A minibinder for a Sulfobacillus dehydratase

A tyrosine on a loop marked one end of the binding site on our target, the 4a-hydroxytetrahydrobiopterin dehydratase from Sulfobacillus. Beside it ran a strand, and alongside that a helix. The binder had 67 residues. Every structure and outcome here came from computer prediction, and none from an experiment.

The target sequence was: MRLSQDKVVTELQHMPGWEWVSPGAIRKEFVFADFTGSVQFVGRTVHPANAMGHHPDIDIRYNRVLITLTTHDEGGVTAKDLELAQKLDLLE

The starting binder was: RAASARFRFSSDELVINLEAPRDEIEAMIDELVEVMAELNGLALESIEFFPPPDGDTVRARLRLRPQ

Structure prediction before any mutation:
């Protein structure tokens, strides 16, 4: 079920580095020492994402990984997006 | 020029769309394949190369599957 922007922004107060992106996504940039670190981080996301049946949009640019989360078939942010974001923070 | 790797997951494969400078792309492919094999048991099934609009970057699509 799609969450309101106000609800999402309230939850993001407890999730450092995650921000709301219009019209309905959350996004965080993860920074590593080099490209190897970025690739290893993304490699660690595979099993948790598969287990939830929910996958991030991932863009690696050298030592930086941009993660965008949204629930496409709901047209916005859901509880799954918030849950996966918290799991990804633990993988850093 | 900037490089990027964008990931698309499905139940039976991982697709990586890579755009990178000509002199960097082979090392980046090697690193992507090595890490995905080591951490996730994925093996490279195919690579497609696409000529870029300019000569500075190369685009490649990697398909990886469980072994």
């Amino acid at each position: 079920m799609r969450l309101s922007q106000d609800k999402v922004v309230t939850e993001l107060q407890h999730m450092p580095g995650w921000e709301w992106v219009s019209p309905g996504a959350i996004r965080k940039e993860f920074v590593f020492a080099d490209f190897t670190g970025s690739v290893q981080f993304v490699g660690r996301t595979v099993h948790p994402a598969n287990a939830m049946g929910h996958h991030p949009d991932i863009d690696i640019r050298y030592n930086r990984v941009l993660i965008t989360l949204t629930t496409h078939d709901e047209g916005g942010v859901t509880a799954k997006d918030l849950e996966l974001a918290q799991k990804l923070d633990l993988l850093e | 020029r900037a490089a990027s790797a964008r990931f698309r997951f499905s139940s039976d494969e991982l697709v990586i769309n890579l755009e990178a400078p000509r002199d960097e792309i082979e090392a980046m492919i090697d690193e992507l394949v090595e890490v995905m094999a080591e951490l996730n048991g994925l093996a490279l099934e195919s690579i497609e190369f696409f000529p870029p609009p300019d000569g500075d970057t190369v685009r490649a699509r990697l398909r990886l599957r469980p072994q």

That tyrosine was the target's Y62. The binder's first strand paired with the target's strand through backbone hydrogen bonds at I58 and I60, while its first helix lay along the target's helix from F35 to H47. A script chose the substitutions, always in the binder, and each candidate was built on the current lead and compared with it.

We began with A3->D/E24->D/E31->V, which came out far behind in the prediction. The binder's loop residue 3 traded packing against the target's Y62 for a backbone hydrogen bond, and the shortened loop residue 24 no longer held that ring. In the helix, valine 31 added contact with the target's V39 but could not hydrogen-bond to T36. Any of these losses might have mattered.

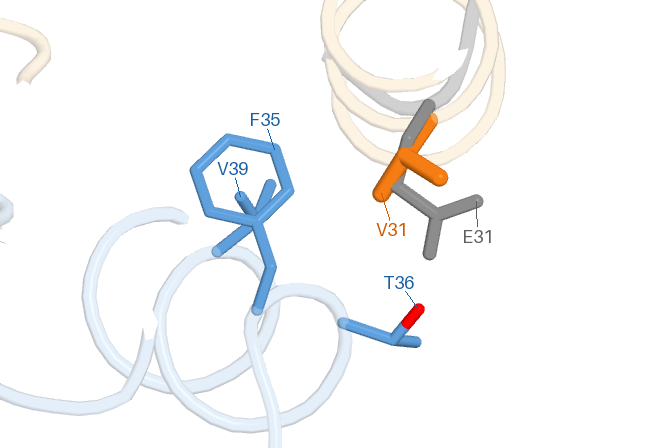
E31->V beside the target's F35, T36 and V39, with the old side chain gray, the new one orange and target residues blue. Throughout, dashed lines are the polar contacts of just the one model drawn; the description keeps to bonds found in a majority of the models.

M28->L/E31->N/L39->T, all in the first helix, was expected to reduce affinity sharply. Leucine 28 still rested on the target's F35. Asparagine 31 kept the hydrogen bond to T36 without the packing, and threonine 39 only grazed G43, where leucine had covered both Q40 and G43. Packing on Y62 also went, so thinner coverage was a plausible cause.

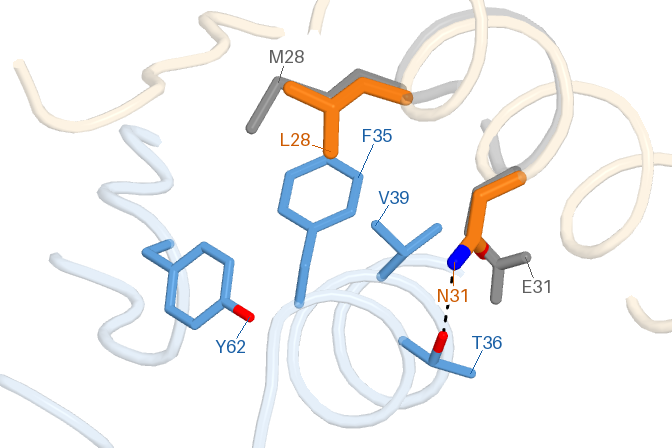
E31->N and M28->L with the target's F35, T36, V39 and Y62.

N40->A, at the end of that helix, came out ahead in the prediction and became the current lead. The asparagine had hydrogen-bonded to the target's H47 and the backbone of G43, whereas alanine kept only the packing on V46. Burying an amide means stripping away its water, and perhaps those bonds had not repaid the cost. Alanine also suits helices well.

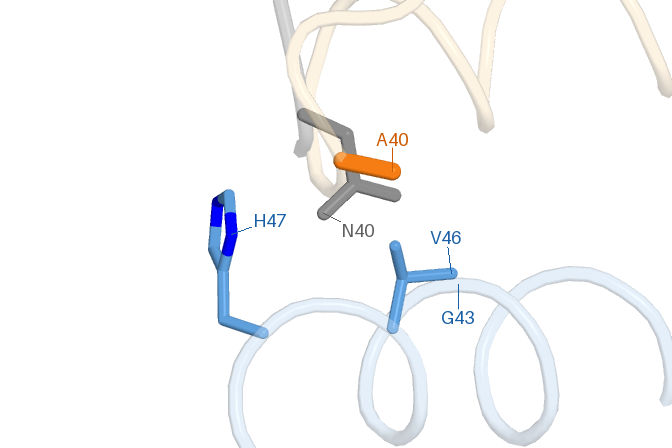
N40->A near the target's G43, V46 and H47.

With A5->N/M28->Y/E31->N, the prediction fell far behind. The binder's helix residues 28 and 31 kept their target partners, but its first strand lost the backbone bonds from positions 5 and 7 to the target's I60 and I58. The binder shifted, and its N17 paired with I58 instead. The original strand pairing seemed important, though no single substitution could be blamed.

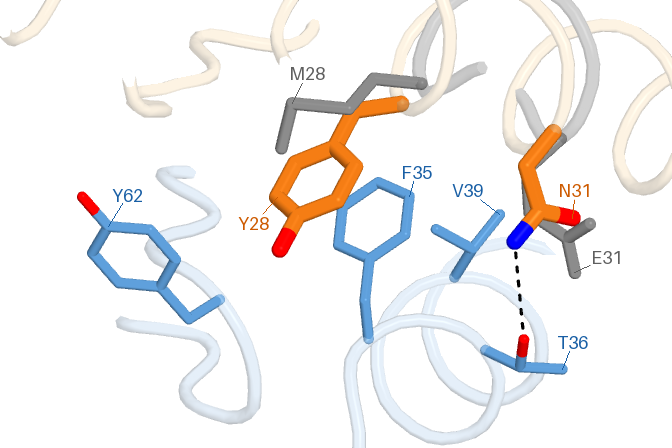
E31->N and M28->Y with the target's F35, T36, V39 and Y62.

A large drop in affinity was expected for F7->Y/E31->G/A40->M. No reliable binding arrangement emerged, so there were no new contacts to read. In the lead, the binder's strand residue F7 sat against the target's V42, I58 and I60, greasy surroundings for an added hydroxyl. Glycine might also have loosened the helix, and methionine might have crowded V46.

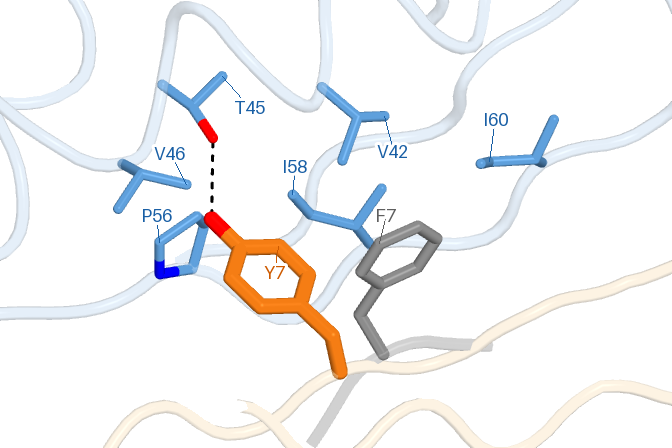
F7->Y among the target's V42, T45, V46, P56, I58 and I60.

A5->Y/F7->V/L42->D likewise finished far behind in the prediction. Neither of the binder's first-strand positions, 5 and 7, held a steady contact, and the pose slipped to pair its N17 with the target's I58. Position 42, on the binder's third strand, only brushed V46 before and after. Valine may have been too small to replace the phenylalanine anchor.

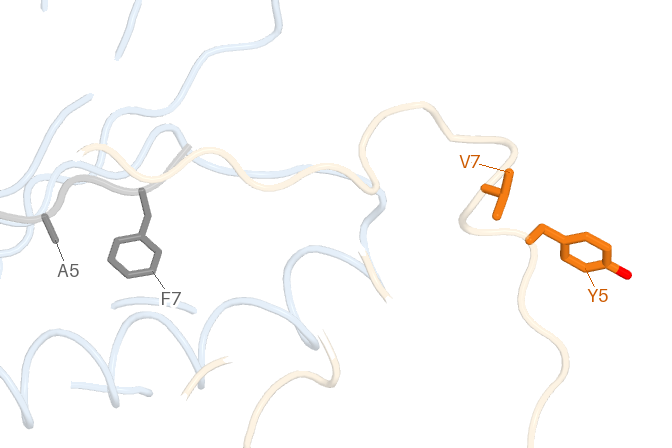
F7->V and A5->Y, with the old binder laid onto the new pose and no target residue close enough to draw.

On its own, A5->Y was expected to reduce affinity greatly. The tyrosine kept the backbone bond to the target's I60, added one to D59, and packed on F35 and I60, while the binder's L32 lost F35. The ring may have intruded between the two helices, which would explain why extra contacts brought no benefit.

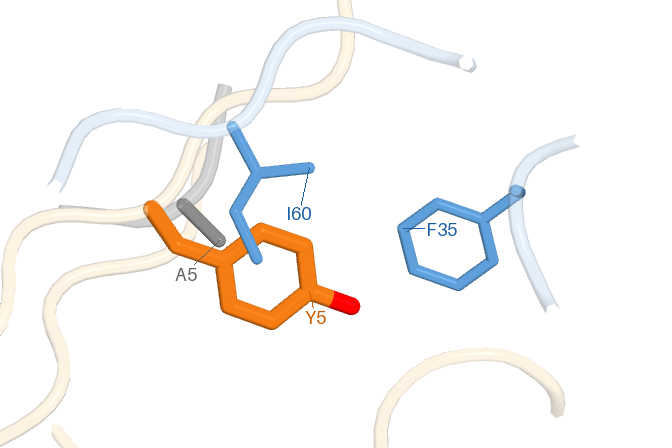
A5->Y against the target's F35 and I60.

L32->F, in the middle of the binder's helix, also landed far behind in the prediction. Leucine had rested on the target's F35 and V39, but phenylalanine reached V42 instead, and the binder's E24 and M28 let go of Y62. The larger ring seemed to disturb the fit of the helix.

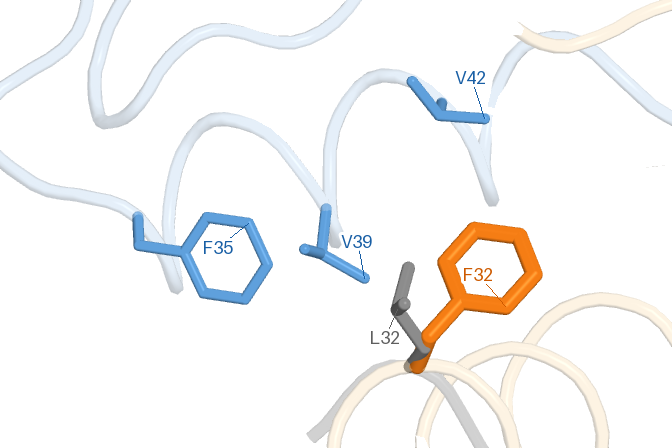
L32->F with the target's F35, V39 and V42.

For A40->L, the expected loss of affinity was large. Leucine touched the target's V46 just as alanine had, but the binder's M36 lost V42 and its M28 lost Y62. Given the earlier gain from shrinking asparagine, limited room at this end of the helix was a reasonable inference.

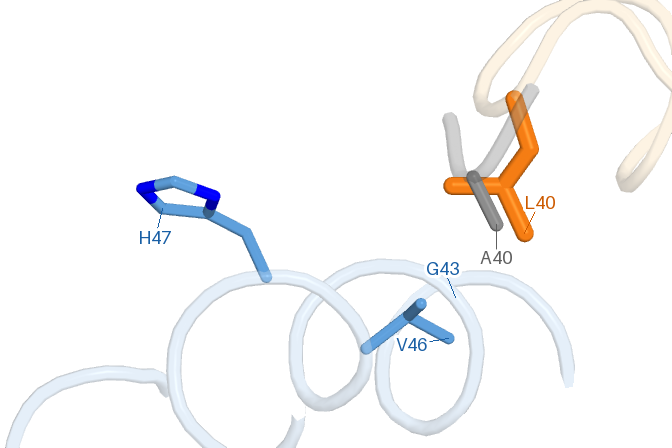
A40->L near the target's G43, V46 and H47.

A3->V/V35->I/A40->G was expected to enhance affinity, and all three substitutions were carried forward in the new lead. In the binder's opening loop, valine 3 kept the packing on the target's Y62 and added F35 and a backbone bond to Y62. Isoleucine 35 covered V39 and Q40, as valine had. Glycine 40 made only glancing contact, while the binder's L42 settled onto V46. The binder's R1 now met Y62, as E24 and M28 left it. The credit could not be divided.

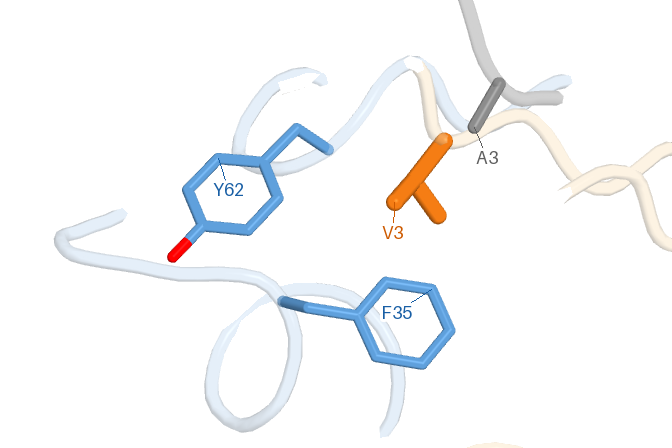
A3->V beside the target's F35 and Y62.

V3->E put the design far behind in the prediction. The backbone bond to the target's Y62 survived, but the packing on F35 and Y62 disappeared. This suggested that the bond alone was insufficient, and that these aromatic rings favored a nonpolar neighbor over a carboxylate.

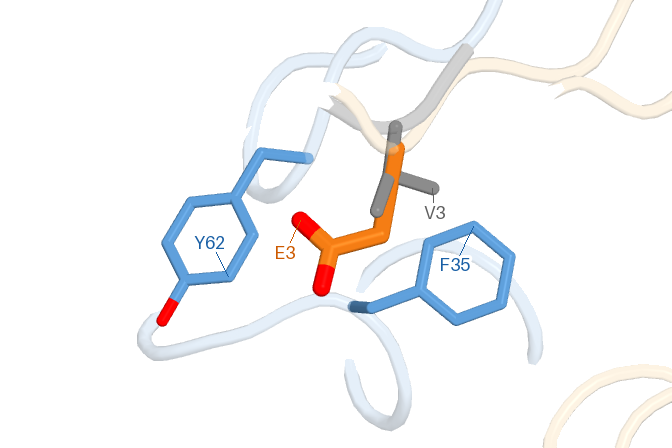
V3->E beside the target's F35 and Y62.

F9->D, in the binder's first strand, was expected to cut affinity severely. Phenylalanine had packed on the target's V46 and H55, whereas aspartate merely skimmed H54 and H72. Farther along, the binder's F7 lost I60 and its V3 lost Y62. Removing this hydrophobic support apparently unsettled the whole strand.

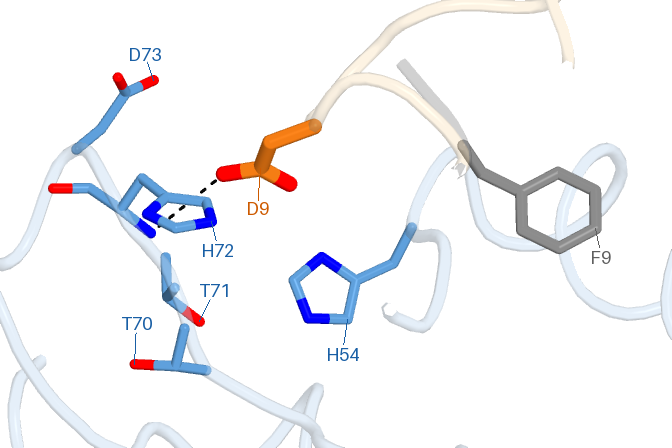
F9->D near the target's H54 and H72, with the old binder laid onto the new pose.

S11->Q came out level in the prediction, and the lead stayed. Neither side chain at this binder loop position held a steady target contact, so there was probably little to gain or lose.

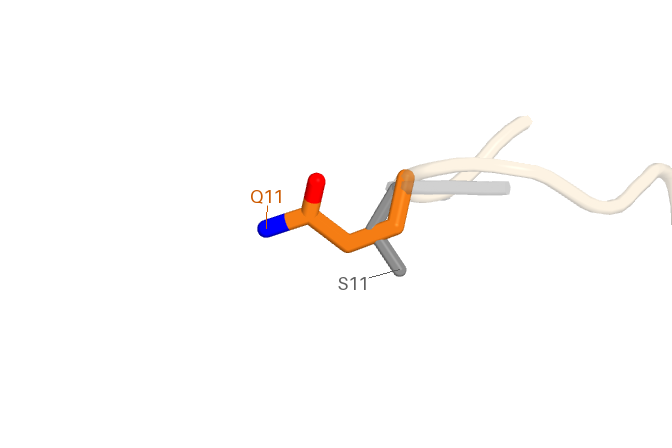
S11->Q, with no target residue close enough to draw.

Expected affinity was about the same after R1->Q, which was not kept. At the binder's tip, glutamine lay against the target's Y62 as arginine had, suggesting that the positive charge was dispensable.

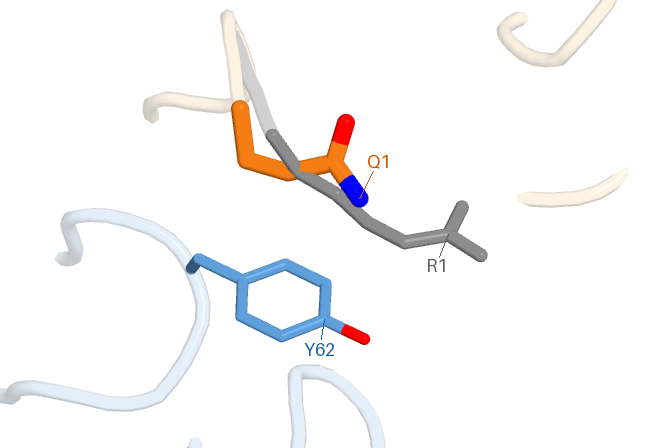
R1->Q next to the target's Y62.

G41->S also drew level in the prediction and was left aside. In the loop after the binder's helix, serine turned a passing touch on the target's H47 into a hydrogen bond. Perhaps water satisfied these groups equally well.

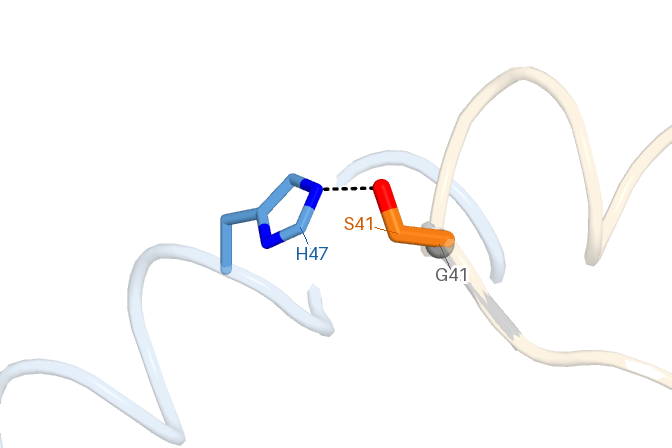
G41->S next to the target's H47.

R1->Q/M28->Y/L39->E left expected affinity essentially unchanged, so the lead stood. Glutamine 1 stayed on the target's Y62 and tyrosine 28 on F35. Glutamate 39 kept G43 but lost the packing on Q40 and a backbone bond to H47, while the binder's L32 regained F35. These positions seemed fairly tolerant, at least together.

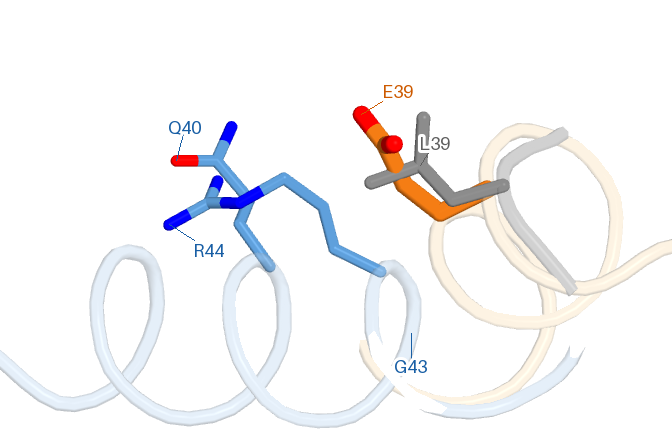
L39->E with the target's Q40, G43 and R44.

The prediction for M28->A/L32->P/L42->F was a tie, and the lead again remained. Alanine 28 largely withdrew from the target's F35, but proline 32 touched both F35 and V39, and phenylalanine 42 replaced leucine on V46. Some packing on Y62, I58 and Q40 was lost elsewhere. Proline usually strains a helix, and the contacts did not explain why it was tolerated.

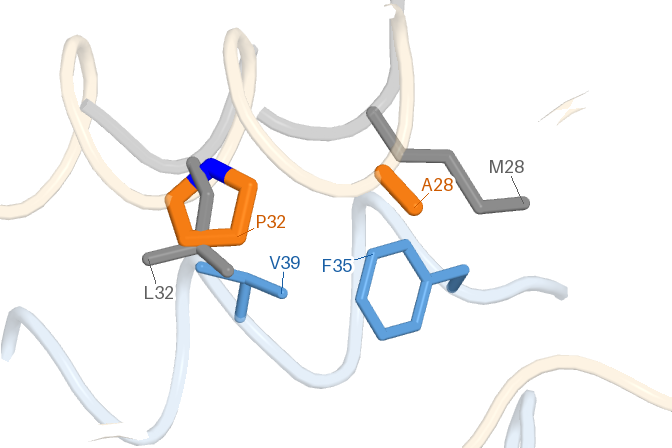
L32->P and M28->A with the target's F35 and V39.

R8->E/F9->L/R65->K made no real difference to expected affinity and was not adopted. The binder's strand residue R8 had formed salt bridges with the target's D57 and D59, and glutamate gave them up. Leucine 9 preserved the packing on V46 and H55, and position 65, on the fourth strand, stayed clear of the target. The salt bridges thus appeared dispensable in this combination.

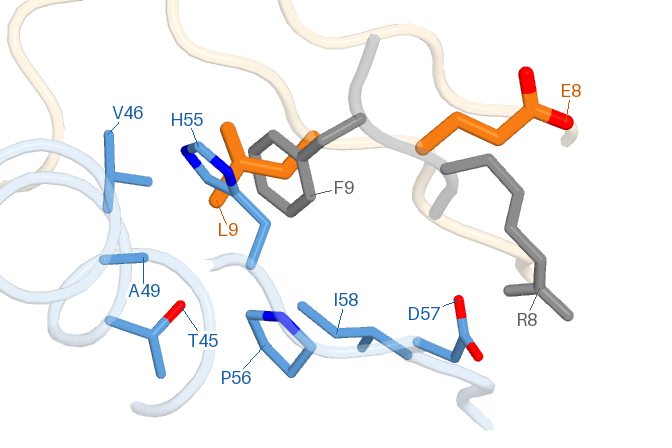
F9->L and R8->E near the target's V46, H55, D57 and I58.

F9->L/E31->D/L39->E came out behind in the prediction. Leucine 9 again held the target's V46 and H55, and glutamate 39 again kept only G43. The shorter aspartate 31 lost the hydrogen bond to T36 and scarcely reached it. Because the other two substitutions had each appeared in level candidates, suspicion fell on E31->D, although it was never tested alone.

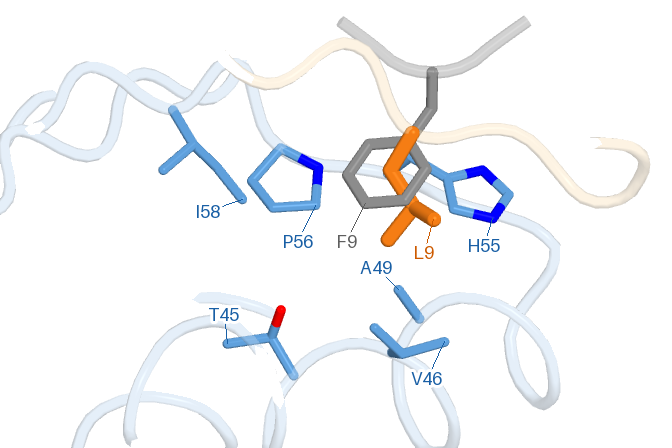
F9->L near the target's V46, H55 and I58.

The best design overall carried A3->V/V35->I/N40->G relative to the start. It came out far ahead of the starting binder in the prediction, with a confidently modelled interface.

Its sequence was: RAVSARFRFSSDELVINLEAPRDEIEAMIDELVEIMAELGGLALESIEFFPPPDGDTVRARLRLRPQ

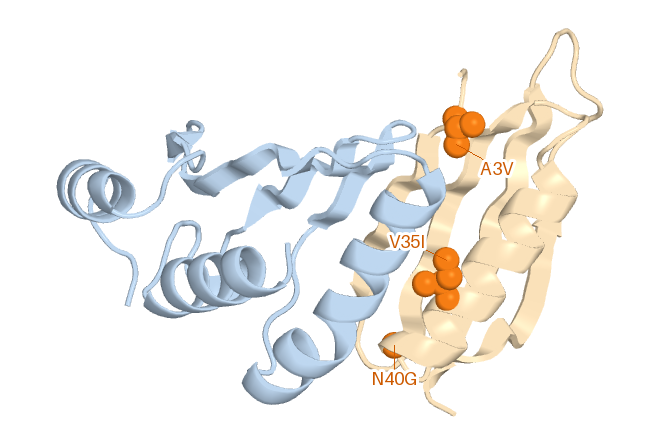
The final complex, with the target pale blue, the binder pale orange and the side chains that differ from the start as orange spheres.

What did this target want? The predictions favored a binder strand paired with the target's I58 and I60 and held by nonpolar side chains: valine at binder position 3 against F35 and Y62, a small alanine at 5, phenylalanine at 7 against V42, I58 and I60, and phenylalanine or possibly leucine at 9 against V46 and H55. Along the binder's helix, they favored leucine at 32 and isoleucine or valine at 35 over the target's V39, and alanine or glycine at 40. Glutamate at 31, reaching the target's T36, looked worth keeping, though that evidence came only from combined substitutions.

The predictions disfavored acidic side chains at binder positions 3 and 9, aromatic bulk at 5 and 32, and a large residue at 40. Polar contacts around the target's H47, D57 and D59 appeared to matter less than a close hydrophobic fit that left the strands paired.